# Binder variants against a bacterial DUF4280 protein

The target is a bacterial DUF4280 domain-containing protein.

Target sequence: MANLVCSGASMSCSYGTATSSLVILPTNEVNADSMPAATVNDYIPLVNIMTFGECSSTTNPAVIAATAAASGVQTPAPCVPSTVTPWSPGIADVAINGMSALDDGSTCDCLWAGSISFSDAGEEDVDIA

Starting minibinder: REEFSEEEKAEFDRYFEMAMTNLEIAFEMFGSEAIARQMARMREMKAEHRDEMMEAFRDHMNQ

All structures and binding effects here are computed rather than measured, so they may be mistaken.

## The surfaces around target V84 and M50

Is A34S favourable or unfavourable for binding?

Neither; it is predicted to be neutral against the starting design. A34, in the binder's helix 2, only grazes target V84, and serine does the same. The added hydroxyl finds no partner on the target, and alanine stays.

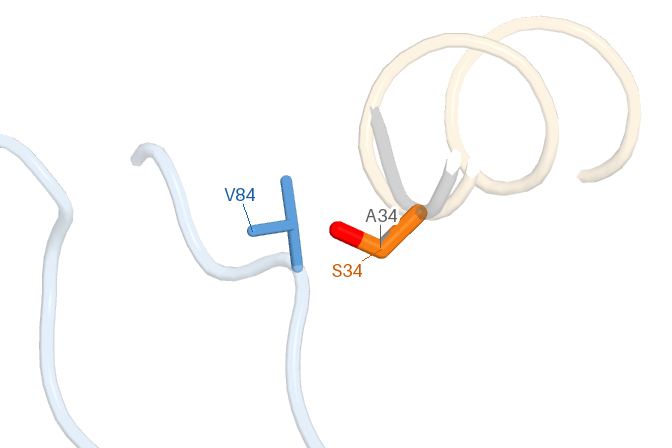
A34S beside target V84, with the old side chain in gray, the new one in orange and the target in blue. These views use one predicted model apiece and draw its polar contacts as dashes; the text counts only contacts that most of the models share.

Is the L23R variant worse at binding than the best design so far?

Yes, it is predicted to be worse. In helix 1, L23 rests against target S82, whereas arginine reaches target P45 and V84 and hydrogen-bonds to the backbone of T83. Binder N22 and Q38 also gain hydrogen bonds, but binder Y15, M18 and I25 lose their packing on target T51, P78 and P61, respectively. Fitting in a long, charged side chain may cost more than the new bonds repay. Leucine is kept.

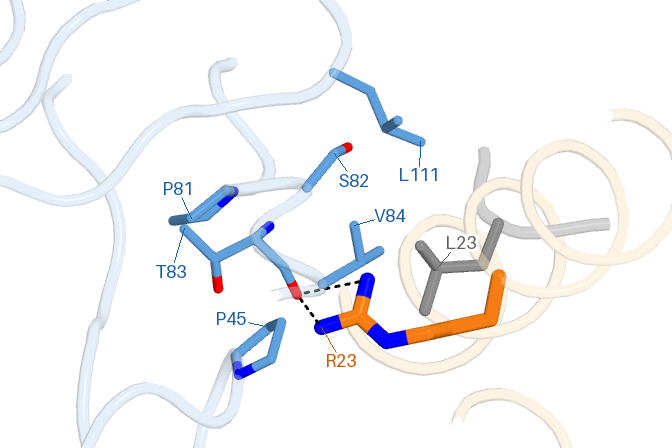
L23R with target P45, P81, S82, T83, V84 and L111.

Does F57W rate as positive, negative or null for affinity?

Null, most likely, going by the prediction. F57, late in helix 2, brushes target M50. The larger tryptophan lies against target L46, M50 and T51, while binder Y15 loses touch with T51. The gain and loss may offset each other, and the mutation is left out.

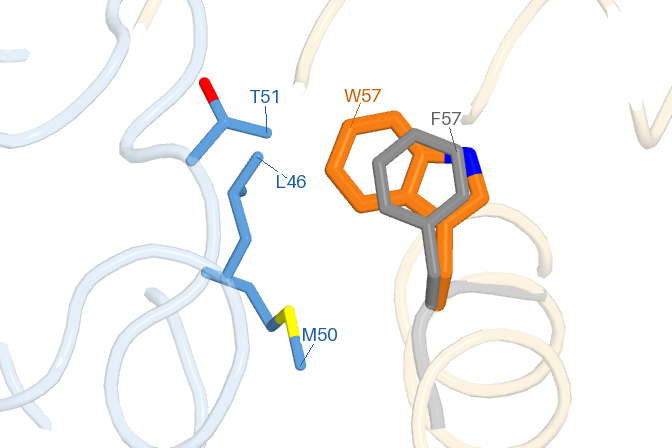
F57W with target L46, M50 and T51.

How does predicted affinity change with F57L?

It holds steady. Leucine settles against target M50 more firmly than phenylalanine does, but binder Y15 loses its contact with target V80. Position 57 does not seem to need an aromatic ring, though with no gain the design stays as it is.

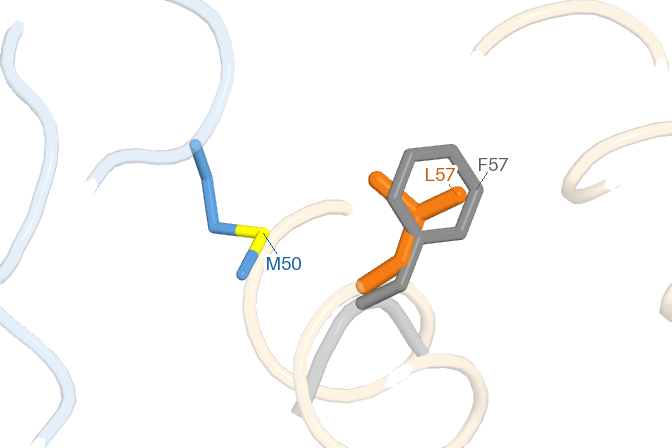
F57L beside target M50.

Would L23V make this binder worse or better at binding the target?

Neither, as modelled. The shorter valine contacts target V84 in place of S82, and binder N22 gains a hydrogen bond to S82. Binder A26 switches from target W112 to L111, binder M42 picks up target I44, and binder M18 and I25 part from target P78 and P61. Arginine causes those last two losses as well, so they alone probably do not explain its penalty. L23 stays.

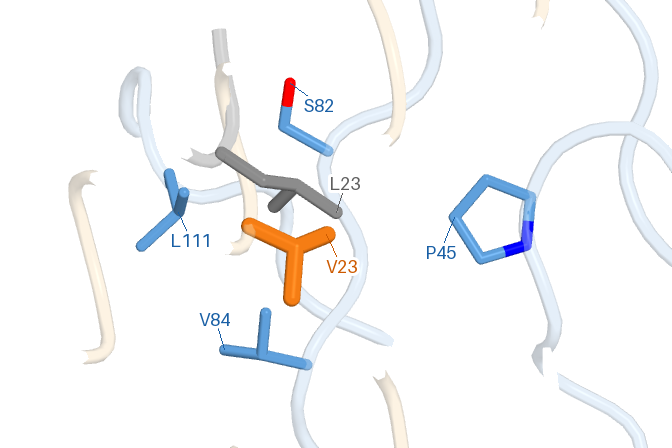
L23V with target P45, S82, V84 and L111.

Is H60F favourable or unfavourable for binding?

It looks neutral in the prediction. Near the end of helix 2, H60 sits against target S20, M50 and T51 and hydrogen-bonds to the T51 backbone. Phenylalanine keeps that packing and adds target S21, but cannot form the bond. The extra packing may compensate, or the ring may matter more than the bond. Histidine is retained.

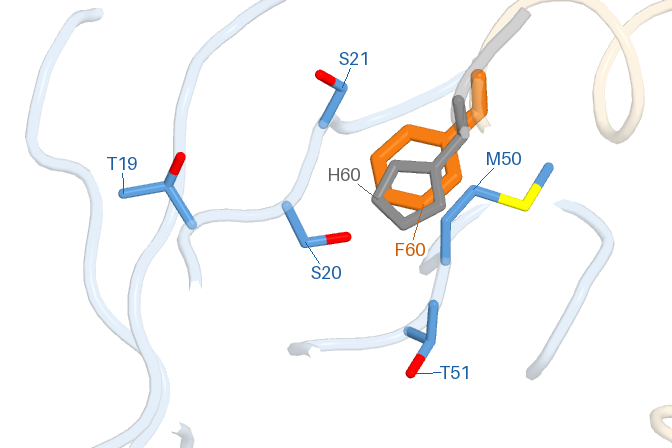
H60F with target T19, S20, S21, M50 and T51.

## Helix 1 opposite target W112

Is the N22F variant worse at binding than the best design so far?

No, their predicted binding is comparable. N22, in helix 1, makes only glancing contact with target N60, V80, S82 and W112. Phenylalanine packs against target A62 and V80, while binder A19 gains target L46 and binder M18 loses target P78. The added nonpolar contact brings no clear benefit, so the starting design remains the best so far.

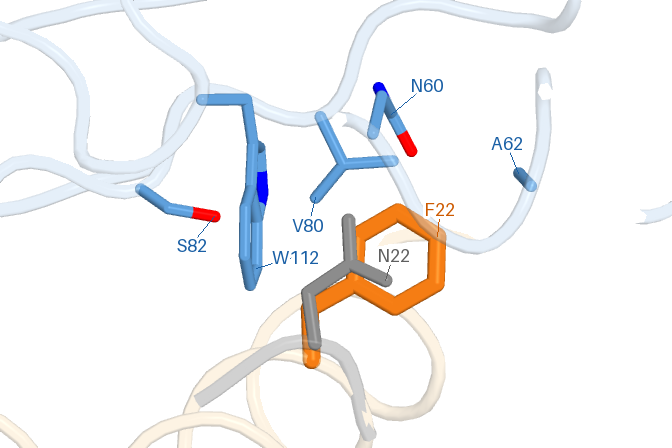
N22F with target N60, A62, V80, S82 and W112.

Is N22L positive, negative or null for affinity?

Positive, most likely, according to the prediction. Where asparagine only skims the surface, leucine nestles against target P61 and W112, although binder M18 again loses target P78. Proline and tryptophan rings make good partners for a branched aliphatic side chain. Since phenylalanine is also nonpolar but packs elsewhere without a gain, the benefit probably comes from the fit to this particular patch. N22L is carried forward.

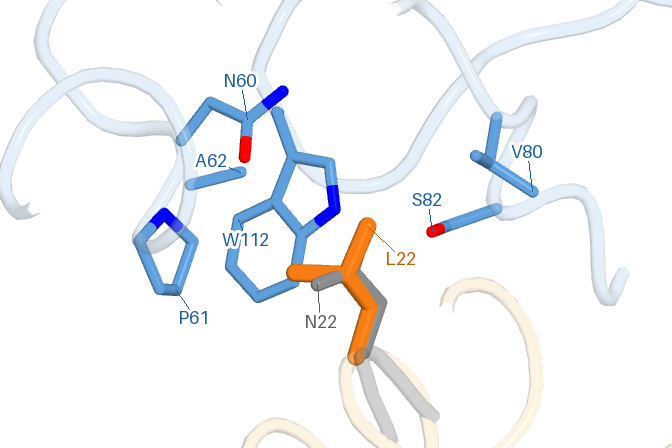
N22L with target N60, P61, A62, V80, S82 and W112.

## The binder's helix 2 and N-terminal loop

What happens to predicted affinity with R41L?

It stays about level with the N22L design. R41, in helix 2, hydrogen-bonds to target Y43 and leans on I44. Leucine keeps only the I44 contact, which suggests that nonpolar packing can do much of this position's work. Arginine remains.

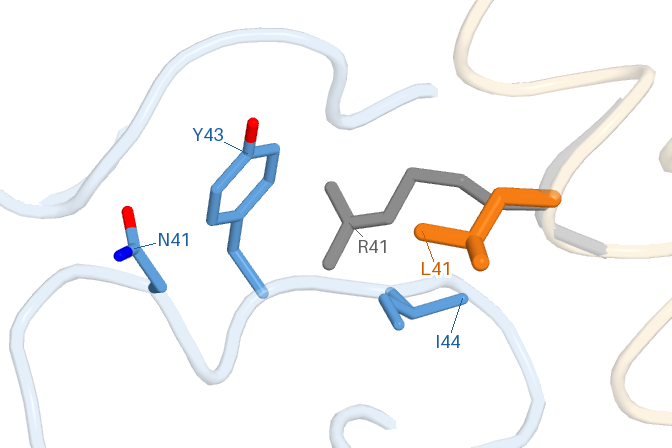
R41L with target N41, Y43 and I44.

Would F57Y make binding worse or better?

Worse, by the prediction. In the best design so far, F57 lightly touches target L46 and M50, and tyrosine keeps only the faint M50 contact. Binder Y15 gains packing on target L46 and hydrogen bonds to T51 and the C79 backbone, so the contacts do not readily explain the drop. Tryptophan and leucine are tolerated here, albeit in the starting design, so one possibility is that an unpaired hydroxyl sits poorly beside this nonpolar patch. F57 is kept.

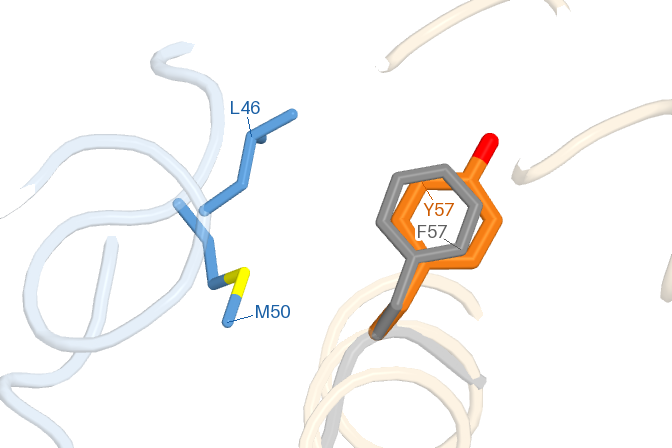
F57Y with target L46 and M50.

Is K46Y favourable or unfavourable for binding?

Neither; its computed effect is about neutral. Although position 46 lies in helix 2, neither lysine nor tyrosine makes lasting contact with the target from there. The aromatic ring apparently has nothing on the target to engage, and lysine stays.

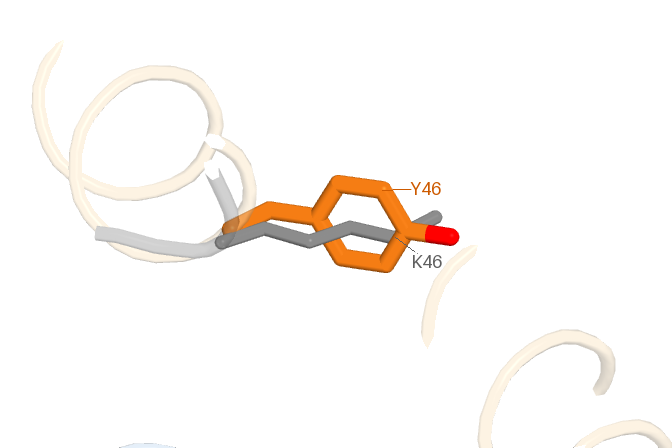
K46Y, with no target residue near enough to draw.

Does the E3P variant bind worse than the best design so far?

No, it is predicted to bind better. Position 3 is in the binder's N-terminal loop, and neither glutamate nor proline holds a contact with the target, so contacts do not account for the gain. Proline restricts the backbone and may steady the loop, or the removal of a negative charge may help. E3P is carried forward alongside N22L.

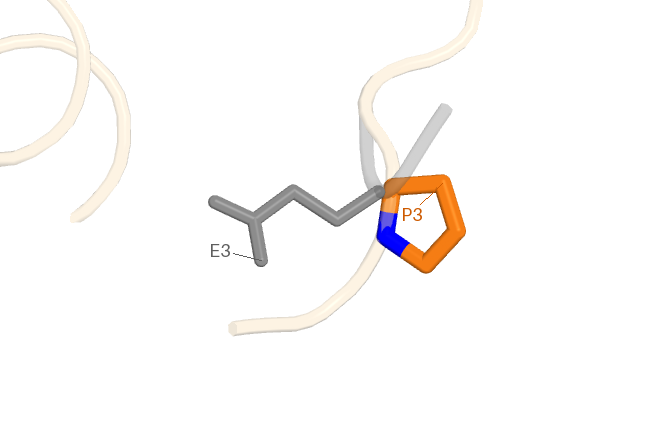
E3P, with no target residue close enough to show.

Does M42Y rate as positive, negative or null for affinity?

Negative, most likely, and the predicted loss is large. M42, in helix 2, lies against target P45. Tyrosine leaves P45 for target I44, L46 and V47, and the contacts of helix 1 change too. Binder F16 loses target L46, and binder Y15 and A19 lose target V80, while Y15, M18 and L22 pick up target L46, P78 and V80, respectively. A rigid, bulky ring may not fit where flexible methionine does, unsettling how both helices sit. Methionine stays.

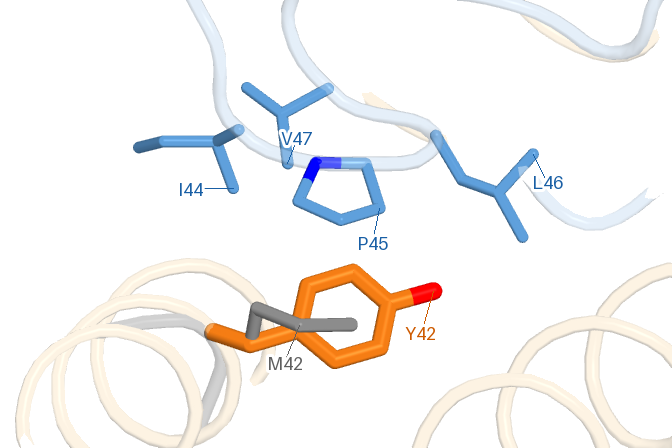
M42Y with target I44, P45, L46 and V47.

How does predicted affinity respond to F4L?

It rises. Neither phenylalanine nor leucine at this N-terminal loop position touches the target consistently. Elsewhere, binder F57 now packs against target L46, and binder H60 loses a hydrogen bond to the side chain of target T51. The smaller residue may let the binder settle differently, but the contacts give no firm explanation. F4L joins E3P and N22L.

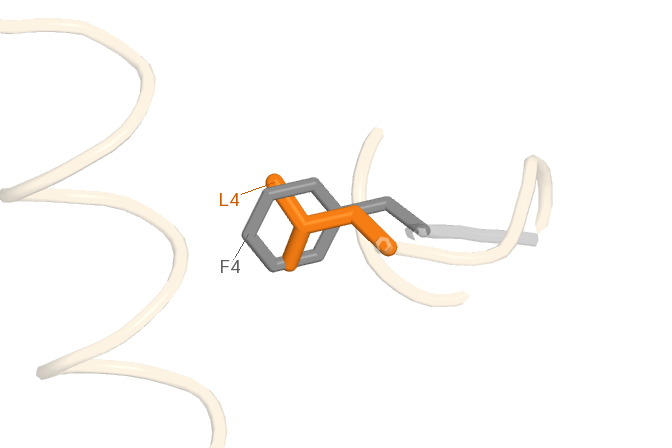
F4L, with no target residue within drawing distance.

Would Q38R make this binder worse or better at binding the target?

It is expected to make it worse. Q38, in helix 2, fits among target Y43, I44, P45 and V84 and hydrogen-bonds to the backbones of Y43 and T83. Arginine keeps the packing but trades those bonds for one to the Y43 side chain. Binder R41 also loses its hydrogen bonds to target Y43 and the N41 backbone, and binder E52 comes away from target L25. Glutamine's amide can both donate and accept hydrogen bonds, which probably suits this stretch of backbone better than a longer, positively charged donor placed next to R41. Q38 is retained.

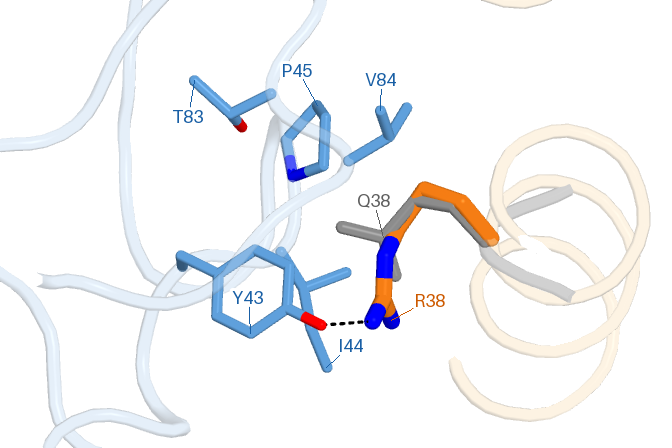
Q38R with target Y43, I44, P45, T83 and V84.

Is M53V favourable or unfavourable for binding?

Neither; predicted binding is much the same. Methionine and valine both meet target V47 from this helix 2 position, although with valine binder F16 loses its contact with target L46. A smaller nonpolar side chain seems sufficient, but offers no advantage and is not adopted.

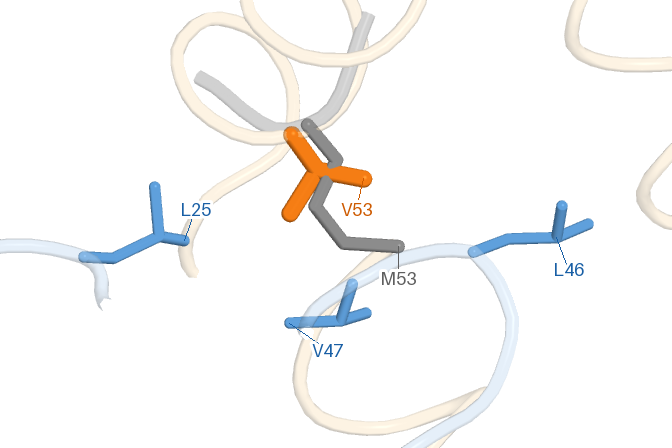
M53V with target L25, L46 and V47.

## The interface as a whole

Which design comes out best overall?

The variant carrying E3P, F4L and N22L is predicted to bind far better than the starting design, and its interface is modelled with confidence.

Final sequence: REPLSEEEKAEFDRYFEMAMTLLEIAFEMFGSEAIARQMARMREMKAEHRDEMMEAFRDHMNQ

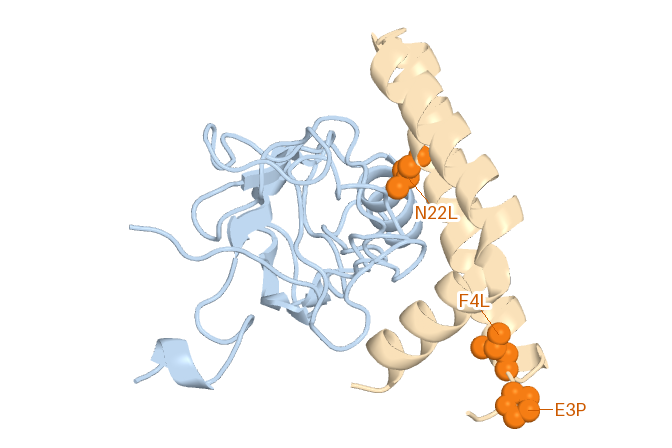
The final complex, with the target in pale blue, the binder in pale orange and the side chains from E3P, F4L and N22L as orange spheres.

What does this target want from a binder?

The predictions favour two helices laying mostly nonpolar side chains across the target's loops. On helix 1, Y15, M18 and A19 cover target V80, and F16 meets target L46. Binder L22, I25, A26 and M29 cover the patch formed by target P61 and W112, with leucine preferred to asparagine or phenylalanine at 22. Position 23 accepts leucine or valine.

On helix 2, they favour glutamine at 38 to bond with the backbones of target Y43 and T83, and flexible methionine at 42 against target P45. Binder I35 covers target V84 and L111, while binder M45 and M53 meet target V47. There is some latitude, as leucine at 41, valine at 53, leucine or tryptophan at 57 and phenylalanine at 60 are each tolerated singly. Away from the interface, proline at 3 and leucine at 4 are preferred.

The predictions argue against arginine at binder positions 23 and 38, tyrosine at 57 and, above all, tyrosine at 42. Each of these variants forms new contacts yet lowers predicted affinity, so a side chain is best judged by how the whole interface responds to it.